# Nanobody mutations against a Kriegella HPt domain-containing protein

The target is an HPt domain-containing protein from Kriegella.

Target sequence: MKNFKTLQSLTKNNANSDAANIDLKPLYDDCMGDCDMLEELIGLYKKNILEFVGQTKINLENQDCKGLKFSIHKLKCSLLLLKTQDLFNIVEKMHVICVAEEDTGQLQNLFKCFLDSYPSIERAIDKQFLNLLNKE

Starting nanobody, numbered sequentially along the chain: QVQLQESGGGLVQAGGSLRLSCAGSGRTFDIVIMAWFRQAPGKEREFVSSISLSGSSIVYRDSVKGRFTIARDNAANAVYLQMNSLKPEDTAVYYCAAHLSGRSRLYWGQGTQVTVSS

Modelled complex:
Amino acid sequence: MKNFKTLQSLTKNNANSDAANIDLKPLYDDCMGDCDMLEELIGLYKKNILEFVGQTKINLENQDCKGLKFSIHKLKCSLLLLKTQDLFNIVEKMHVICVAEEDTGQLQNLFKCFLDSYPSIERAIDKQFLNLLNKE
Amino acid sequence: QVQLQESGGGLVQAGGSLRLSCAGSGRTFDIVIMAWFRQAPGKEREFVSSISLSGSSIVYRDSVKGRFTIARDNAANAVYLQMNSLKPEDTAVYYCAAHLSGRSRLYWGQGTQVTVSS
């Protein structure tokens, strides 16, 4: 009996990504079913991601940890709004490394992980938003 | 106002292929996403595929992934759905849809019938 649960856990490892766990329904309900407001919030999320990406490229090139911490702080509310926990965890690790002043190339690797993870999240958001519009 | 017109539906044997086209006219430069939906008799309309303006965000429903390919021609204001390895379960009316920036609704074509015989 207990071995059966362990086996099920192993077969579901890919289901824990941000893209697999994106759910617009809570935010849609918080907007009182207003798809215009939901579209604006999604747009702000995407804009804040792009601004973070652009600023982080500059901040890493210039070894500007103060600028990086500021950019991470600005992004965190957006990441929590859509519950994109994998991205949140990546930027928290970047913050910790910055505060400790012990970067040995880890910041570049974490940023690459961020960049590799985001496109699937965007696709999941787009699909769910279109499905909400289909039902309206 | 945007108008969408689908074409390319028809009758095909299982394992066959069809290519659907959707042409947009009117205020098309506001289109952010174009999509295909389908509706089988007695069922709710369901998402099939979508493509963003730049083509960088492409989505498929799981049951068509690897068999269907969406493509966009921005110069022609058109979207295409190449459907390969068709199954009887793909039988439906296929609808083109567009989402325009600042308009929280979908604009729909008239639909094109796809029938896959065994």
């Amino acid at each position: 009996m207990k071995n059966f649960k362990t086996l099920q856990s192993l077969t579901k490892n890919n289901a824990n990504s941000d893209a697999a766990n994106i759910d617009l329904k809570p935010l849609y309900d918080d907007c009182m079913g207003d798809c215009d407001m939901l579209e604006e919030l999604i747009g702000l999320y995407k804009k804040n991601i792009l601004e973070f990406v652009g600023q982080t490229k500059i901040n890493l090139e210039n070894q500007d940890c103060k600028g990086l911490k500021f950019s991470i702080h600005k992004l965190k509310c957006s990441l929590l709004l859509l519950k994109t926990q994998d991205l949140f965890n990546i930027v928290e690790k970047m913050h910790v490394i910055c505060v400790a002043e012990e970067d040995t190339g880890q910041l570049q690797n974490l940023f690459k992980c961020f960049l590799d993870s985001y496109p699937s999240i965007e696709r999941a958001i787009d699909k769910q938003f279109l499905n909400l519009l289909n039902k309206e | 106002q945007v108008q969408l017109q689908e074409s390319g539906g028809g009758l095909v044997q299982a394992g066959g292929s069809l290519r659907l086209s959707c042409a947009g006219s009117g205020r098309t430069f506001d289109i952010v996403i174009m999509a295909w939906f389908r509706q089988a008799p007695g069922k709710e309309r369901e998402f099939v595929s979508s493509i963003s303006l730049s083509g960088s965000s492409i989505v498929y429903r799981d049951s068509v992934k690897g068999r269907f390919t969406i493509a966009r021609d921005n110069a022609a204001n058109a979207v295409y759905l190449q459907m390969n390895s068709l199954k009887p379960e793909d039988t439906a009316v296929y609808y083109c849809a567009a989402h325009l920036s600042g308009r929280s609704r979908l604009y729909w074509g008239q639909g094109t019938q796809v029938t896959v015989s065994s």

All structures and effects on binding described here are computed predictions, and none has been tested in an experiment.

1. The variant with H99F and G102T, both in the binder's CDR3, ranks far lower than the starting design, which remains the working design. H99 hydrogen bonds to target E39 and rests against F129 and L133, while G102 only grazes target D36 and E39. The variant has no reliable bound pose. Phenylalanine keeps a ring but cannot make the hydrogen bond, a plausible cost, although threonine may also restrict the loop.

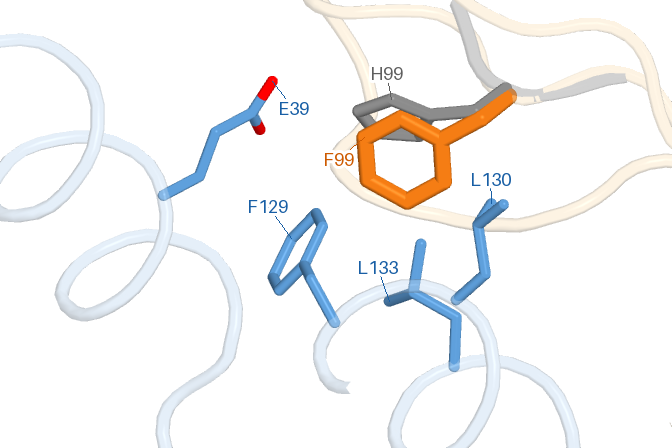
H99F overlaid on the earlier pose near target E39, F129, L130 and L133, with the old side chain gray, the new one orange and the target blue. In every panel, a dashed line is a polar contact in that particular model; some don't hold up in repeat predictions, and the text doesn't count them.

2. L106D in CDR3 ranks far lower and is dropped. The leucine lies against target L133 and N134, and with aspartate the binder cannot be placed with confidence. The likely reason is that a short, charged side chain gives up nonpolar contact and is costly to bury beside L133.

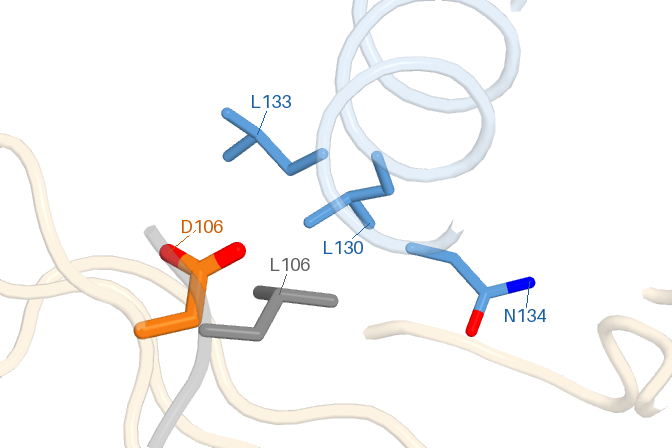
L106D overlaid on the earlier pose, with target L130, L133 and N134.

3. With V32S in CDR1 and S101Q in CDR3, the variant ranks higher and becomes the working design. Binder position 32 has no consistent target contact before or after, and glutamine at 101 only brushes target E39, as serine does. The new contact is next door, where the backbone of binder G102 hydrogen bonds to E39. The loop may settle differently, but neither mutation can be credited alone.

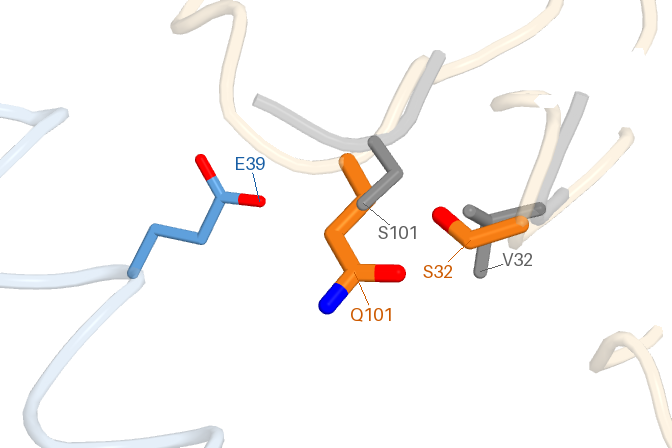
S101Q and V32S, with target E39.

4. Pairing I58L in CDR2 with R105N in CDR3 ranks far lower, so neither is kept. I58 has only marginal contact with target R123, as does R105 with target L133, yet the variant yields no dependable complex. Such light contacts do not explain the size of the drop.

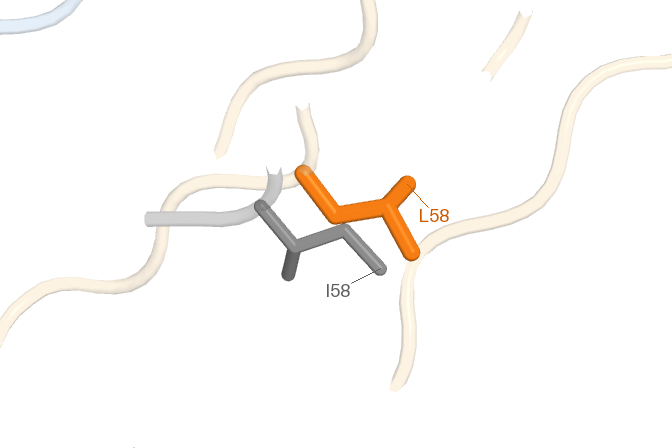
I58L, with no target residue close enough to be drawn.

5. I33D in CDR1 and V59Y in CDR2 together rank far lower and are discarded. I33 covers target L130, and V59 sits against target R123 and K127; the variant's placement is uncertain. Aspartate would put a charge against a leucine, and tyrosine may be too large for the valine's space. Either could account for the result.

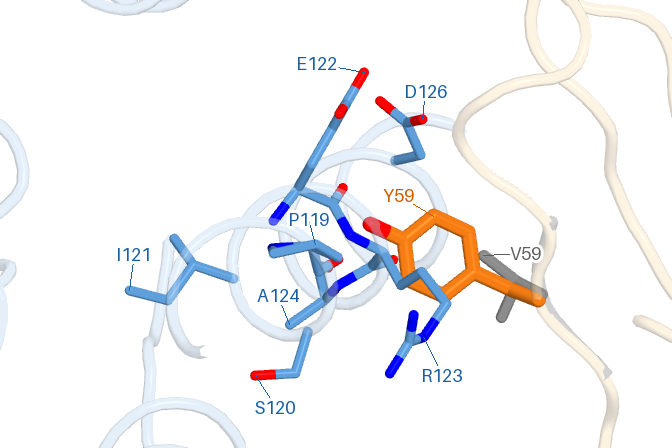
V59Y overlaid on the earlier pose, with target residues including P119, E122, R123 and D126.

6. The CDR2 mutation S57Y ranks far lower, leaving the working design unchanged. Here S57 touches target E122 and hydrogen bonds to D126, and no convincing pose emerges with tyrosine. Its hydroxyl lies much farther from the backbone than serine's, so it probably cannot preserve a bond to D126 that this design may depend on.

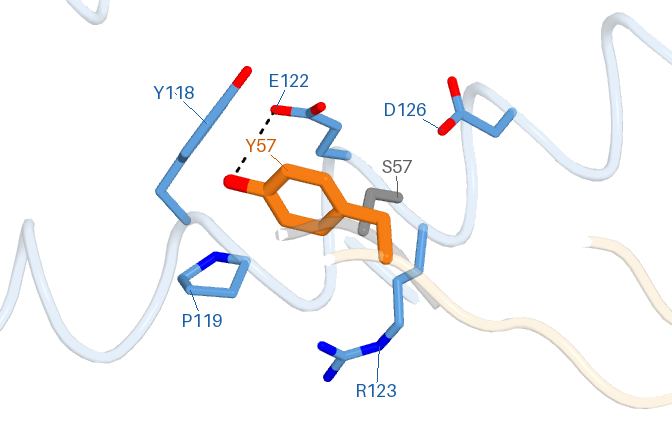
S57Y, with target Y118, P119, E122, R123 and D126.

7. A variant carrying R103K and R105F in CDR3 ranks far lower and is set aside. R103 skims target D36 and E39, and R105 skims target L133. The new side chains cannot be located reliably against the target. Lysine keeps the positive charge and phenylalanine removes one, but the contacts offer no clear cause.

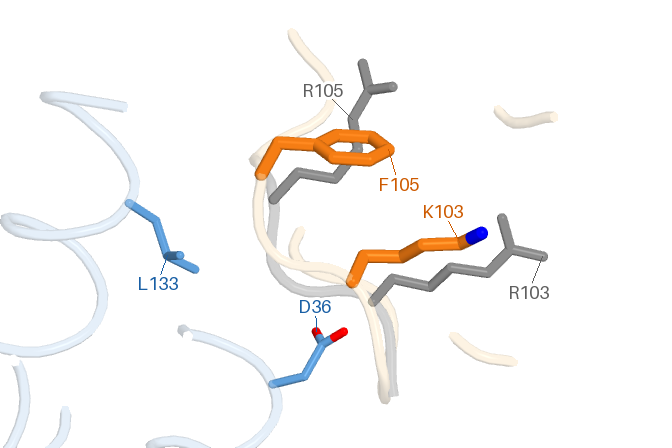
R103K and R105F, with target D36 and L133.

8. Combining S57K in CDR2 with S104Y in CDR3 ranks far lower, and both serines stay. S57 hydrogen bonds to target D126, while S104 nestles against target C35 and D36, hydrogen bonding to their backbone and to the D36 side chain. No trustworthy pose is found for the variant. Tyrosine probably crowds this close approach, though the loss of S57 may matter too.

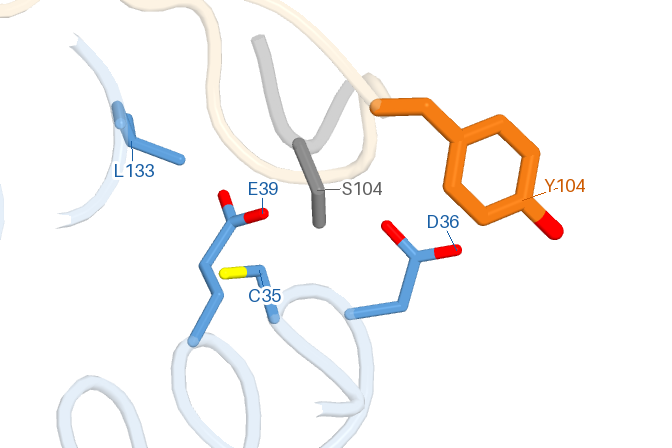
S104Y overlaid on the earlier pose, with target C35, D36, E39 and L133.

9. S52R in CDR2 with S104G in CDR3 ranks higher, and both join the working design. S52 has no lasting target contact, whereas arginine reaches a salt bridge with target D126, despite lying near the like charge of target K46. Binder S57 loses its contacts with E122 and D126, so R52 in effect takes over D126. G104 retains only a backbone hydrogen bond to target D36, and binder R45 regains a backbone hydrogen bond to target N134 seen in the starting design. The salt bridge is a plausible source of the gain, but the two mutations are not tested separately.

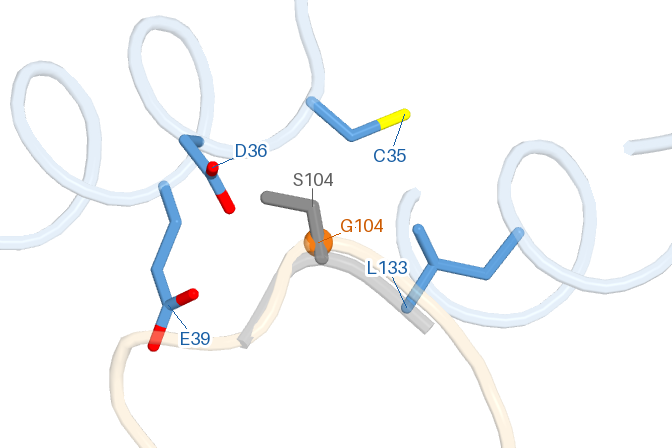
S104G, with target C35, D36, E39 and L133.

10. The variant with S57W in CDR2 and L106N in CDR3 ranks far lower and is not adopted. By now S57 only grazes target R123, while L106 still lies against target L133 and N134. The variant has no well-defined bound position. A polar residue at 106 may lose nonpolar contact, as suspected for L106D, but the bulky tryptophan could also contribute.

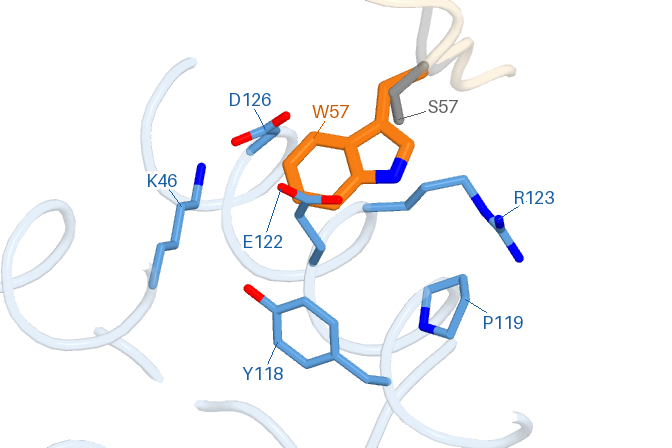
S57W overlaid on the earlier pose, with target K46, Y118, P119, E122, R123 and D126.

11. I58A in CDR2 plus G104L in CDR3 ranks far lower, and the working design stands. I58 makes glancing contact with target R123, and the G104 backbone bonds to target D36. With both replaced, the modeled complex is unreliable. Leucine may hold CDR3 away from D36, while alanine may remove support within the nanobody.

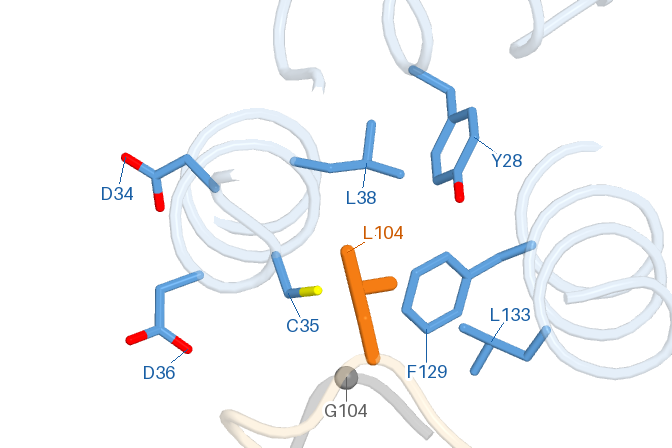
G104L, with target residues including C35, D36, L38, F129 and L133.

12. Introducing S50R in CDR2 and R105N in CDR3 gives a variant that ranks far lower and is dropped. S50 and R105 scarcely reach target L130 and L133, respectively, and the variant cannot be positioned confidently. Arginine may not fit beside L130. Every variant that replaces R105 fares poorly, which suggests a role in loop shape, but each also carries another mutation.

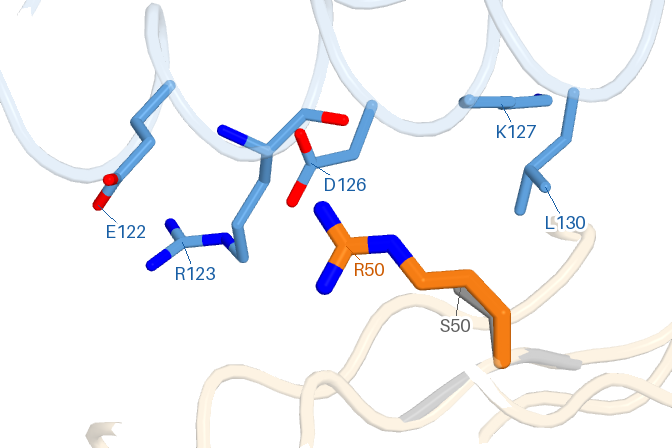
S50R overlaid on the earlier pose, with target E122, R123, D126, K127 and L130.

13. S57Y, now made alongside R52 and G104, ranks higher and enters the working design. Where serine only brushes target R123, the tyrosine lies across P119, E122 and R123, and binder R52 adds a salt bridge to E122. A broad ring suits proline and the nonpolar stems of long charged side chains. The same mutation ranks far lower in variant 6, so its effect depends on the rest of the binder. A reasonable inference is that, with R52 holding target D126, position 57 is free to trade a small polar group for a larger contact surface.

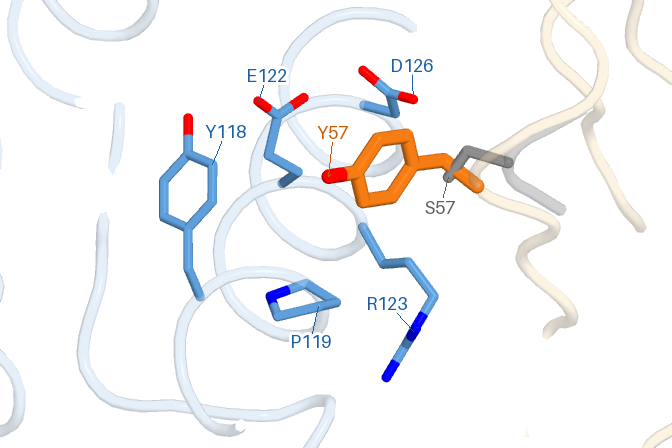
S57Y, with target Y118, P119, E122, R123 and D126.

14. Together, S50D in CDR2 and G102Y in CDR3 rank far lower, and neither carries forward. S50 lightly touches target L130, and the G102 backbone hydrogen bonds to target E39; the variant gives no credible pose. A charge beside L130 may be unfavorable, and tyrosine may prevent a loop shape that glycine allows.

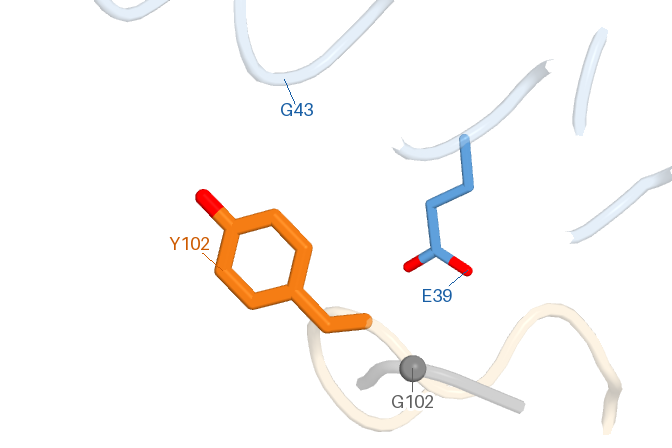
G102Y, with target E39 and G43.

15. On its own, H99A in CDR3 ranks far lower, so histidine stays. Alanine loses the hydrogen bond to target E39 and the close fit against F129 and L133, leaving only faint contact with L130 and L133. A new backbone hydrogen bond from binder G104 to E39 does not compensate. Histidine appears to suit this spot because one ring serves both an acidic partner and a nonpolar patch.

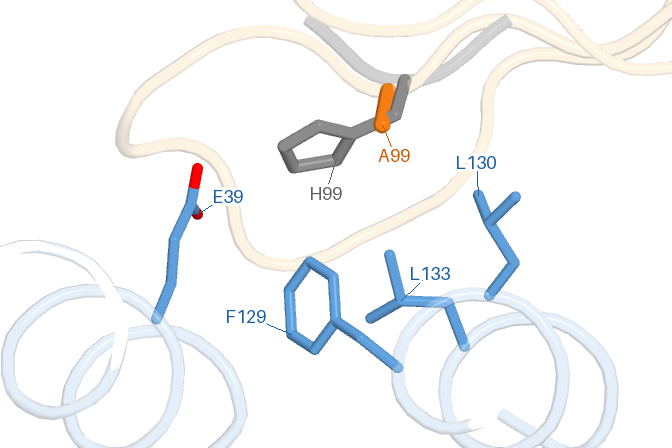
H99A, with target E39, F129, L130 and L133.

16. G104V in CDR3 ranks far lower and is discarded. Glycine's backbone hydrogen bonds to target D36, whereas the valine variant has no dependable pose. This single mutation supports what the tyrosine and leucine variants suggest: there seems to be room beside target C35 and D36 for glycine or serine, but not for a bulkier side chain.

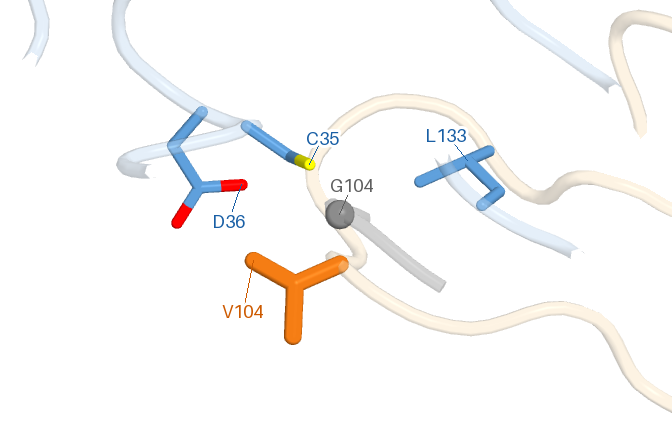
G104V, with target C35, D36 and L133.

17. With Y57F and V59A in CDR2, the variant ranks lower, and the working design is retained. Phenylalanine keeps tyrosine's contacts with target P119, E122 and R123, but alanine hardly reaches target R123 and K127, against which valine fits closely. The contacts point to the shortened side chain at 59, although a role for the tyrosine hydroxyl is not excluded.

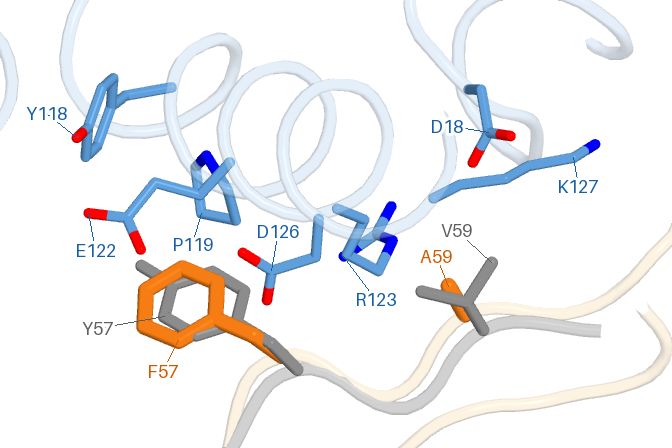
Y57F and V59A, with target residues including P119, E122, R123 and K127.

18. V59G in CDR2 with L106I in CDR3 ranks far lower and is not kept. V59 contacts target R123 and K127, L106 contacts target L133 and N134, and the variant's bound arrangement is unresolved. Glycine removes the side chain at 59 altogether, while isoleucine stays nonpolar but branches closer to the backbone than leucine. Either change could spoil the fit.

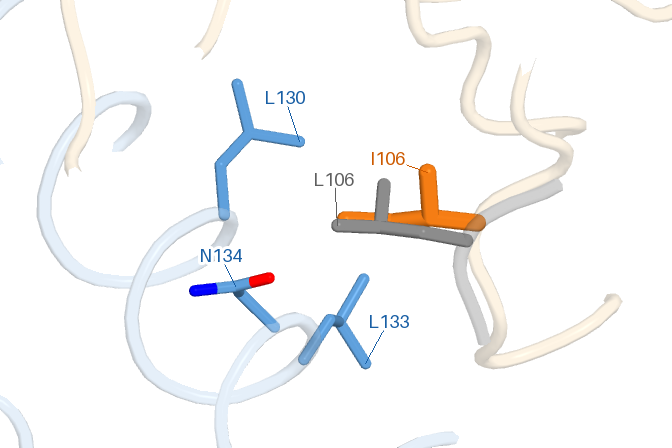
L106I, with target L130, L133 and N134.

The best design overall is variant 13, which carries V32S, S52R, S57Y, S101Q and S104G. It ranks far higher than the starting design, and its interface is predicted with moderate confidence.

Final sequence: QVQLQESGGGLVQAGGSLRLSCAGSGRTFDISIMAWFRQAPGKEREFVSSIRLSGSYIVYRDSVKGRFTIARDNAANAVYLQMNSLKPEDTAVYYCAAHLQGRGRLYWGQGTQVTVSS

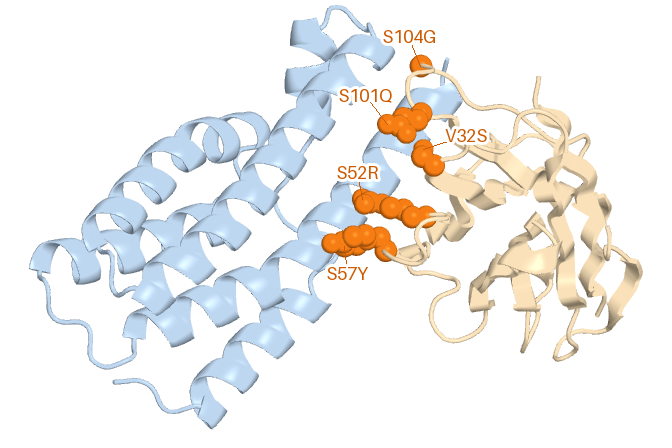
The final complex, with the target pale blue, the binder pale orange and the side chains that differ from the start as orange spheres.

Against this target, the predictions favor a binder that covers the helical patch of F129, L130, L133 and N134 with mostly nonpolar side chains. Binder I33 and L106 do this with framework F37 and W108, while R45 hydrogen bonds to target N134. Histidine is favored at binder position 99, where it links that patch to target E39. Small residues at 102 and 104, both glycine in the best design, appear to let the CDR3 backbone reach target E39 and D36.

Along the target's charged stretch, the predictions favor arginine at binder position 52 to pair with E122 and D126. Tyrosine at 57 covers target P119, E122 and R123, but is favored only in the design that already has R52 and G104. Binder V59 supplies a compact nonpolar contact with target R123 and K127, and framework F47 also meets K127.

The clearest things to avoid in the binder are aspartate at 106, alanine at 99 and bulk at 104. Paired mutations argue more tentatively against charge at 33 or 50, resizing V59, enlarging G102, and replacing I58 or R105, even though those last two hardly meet the target.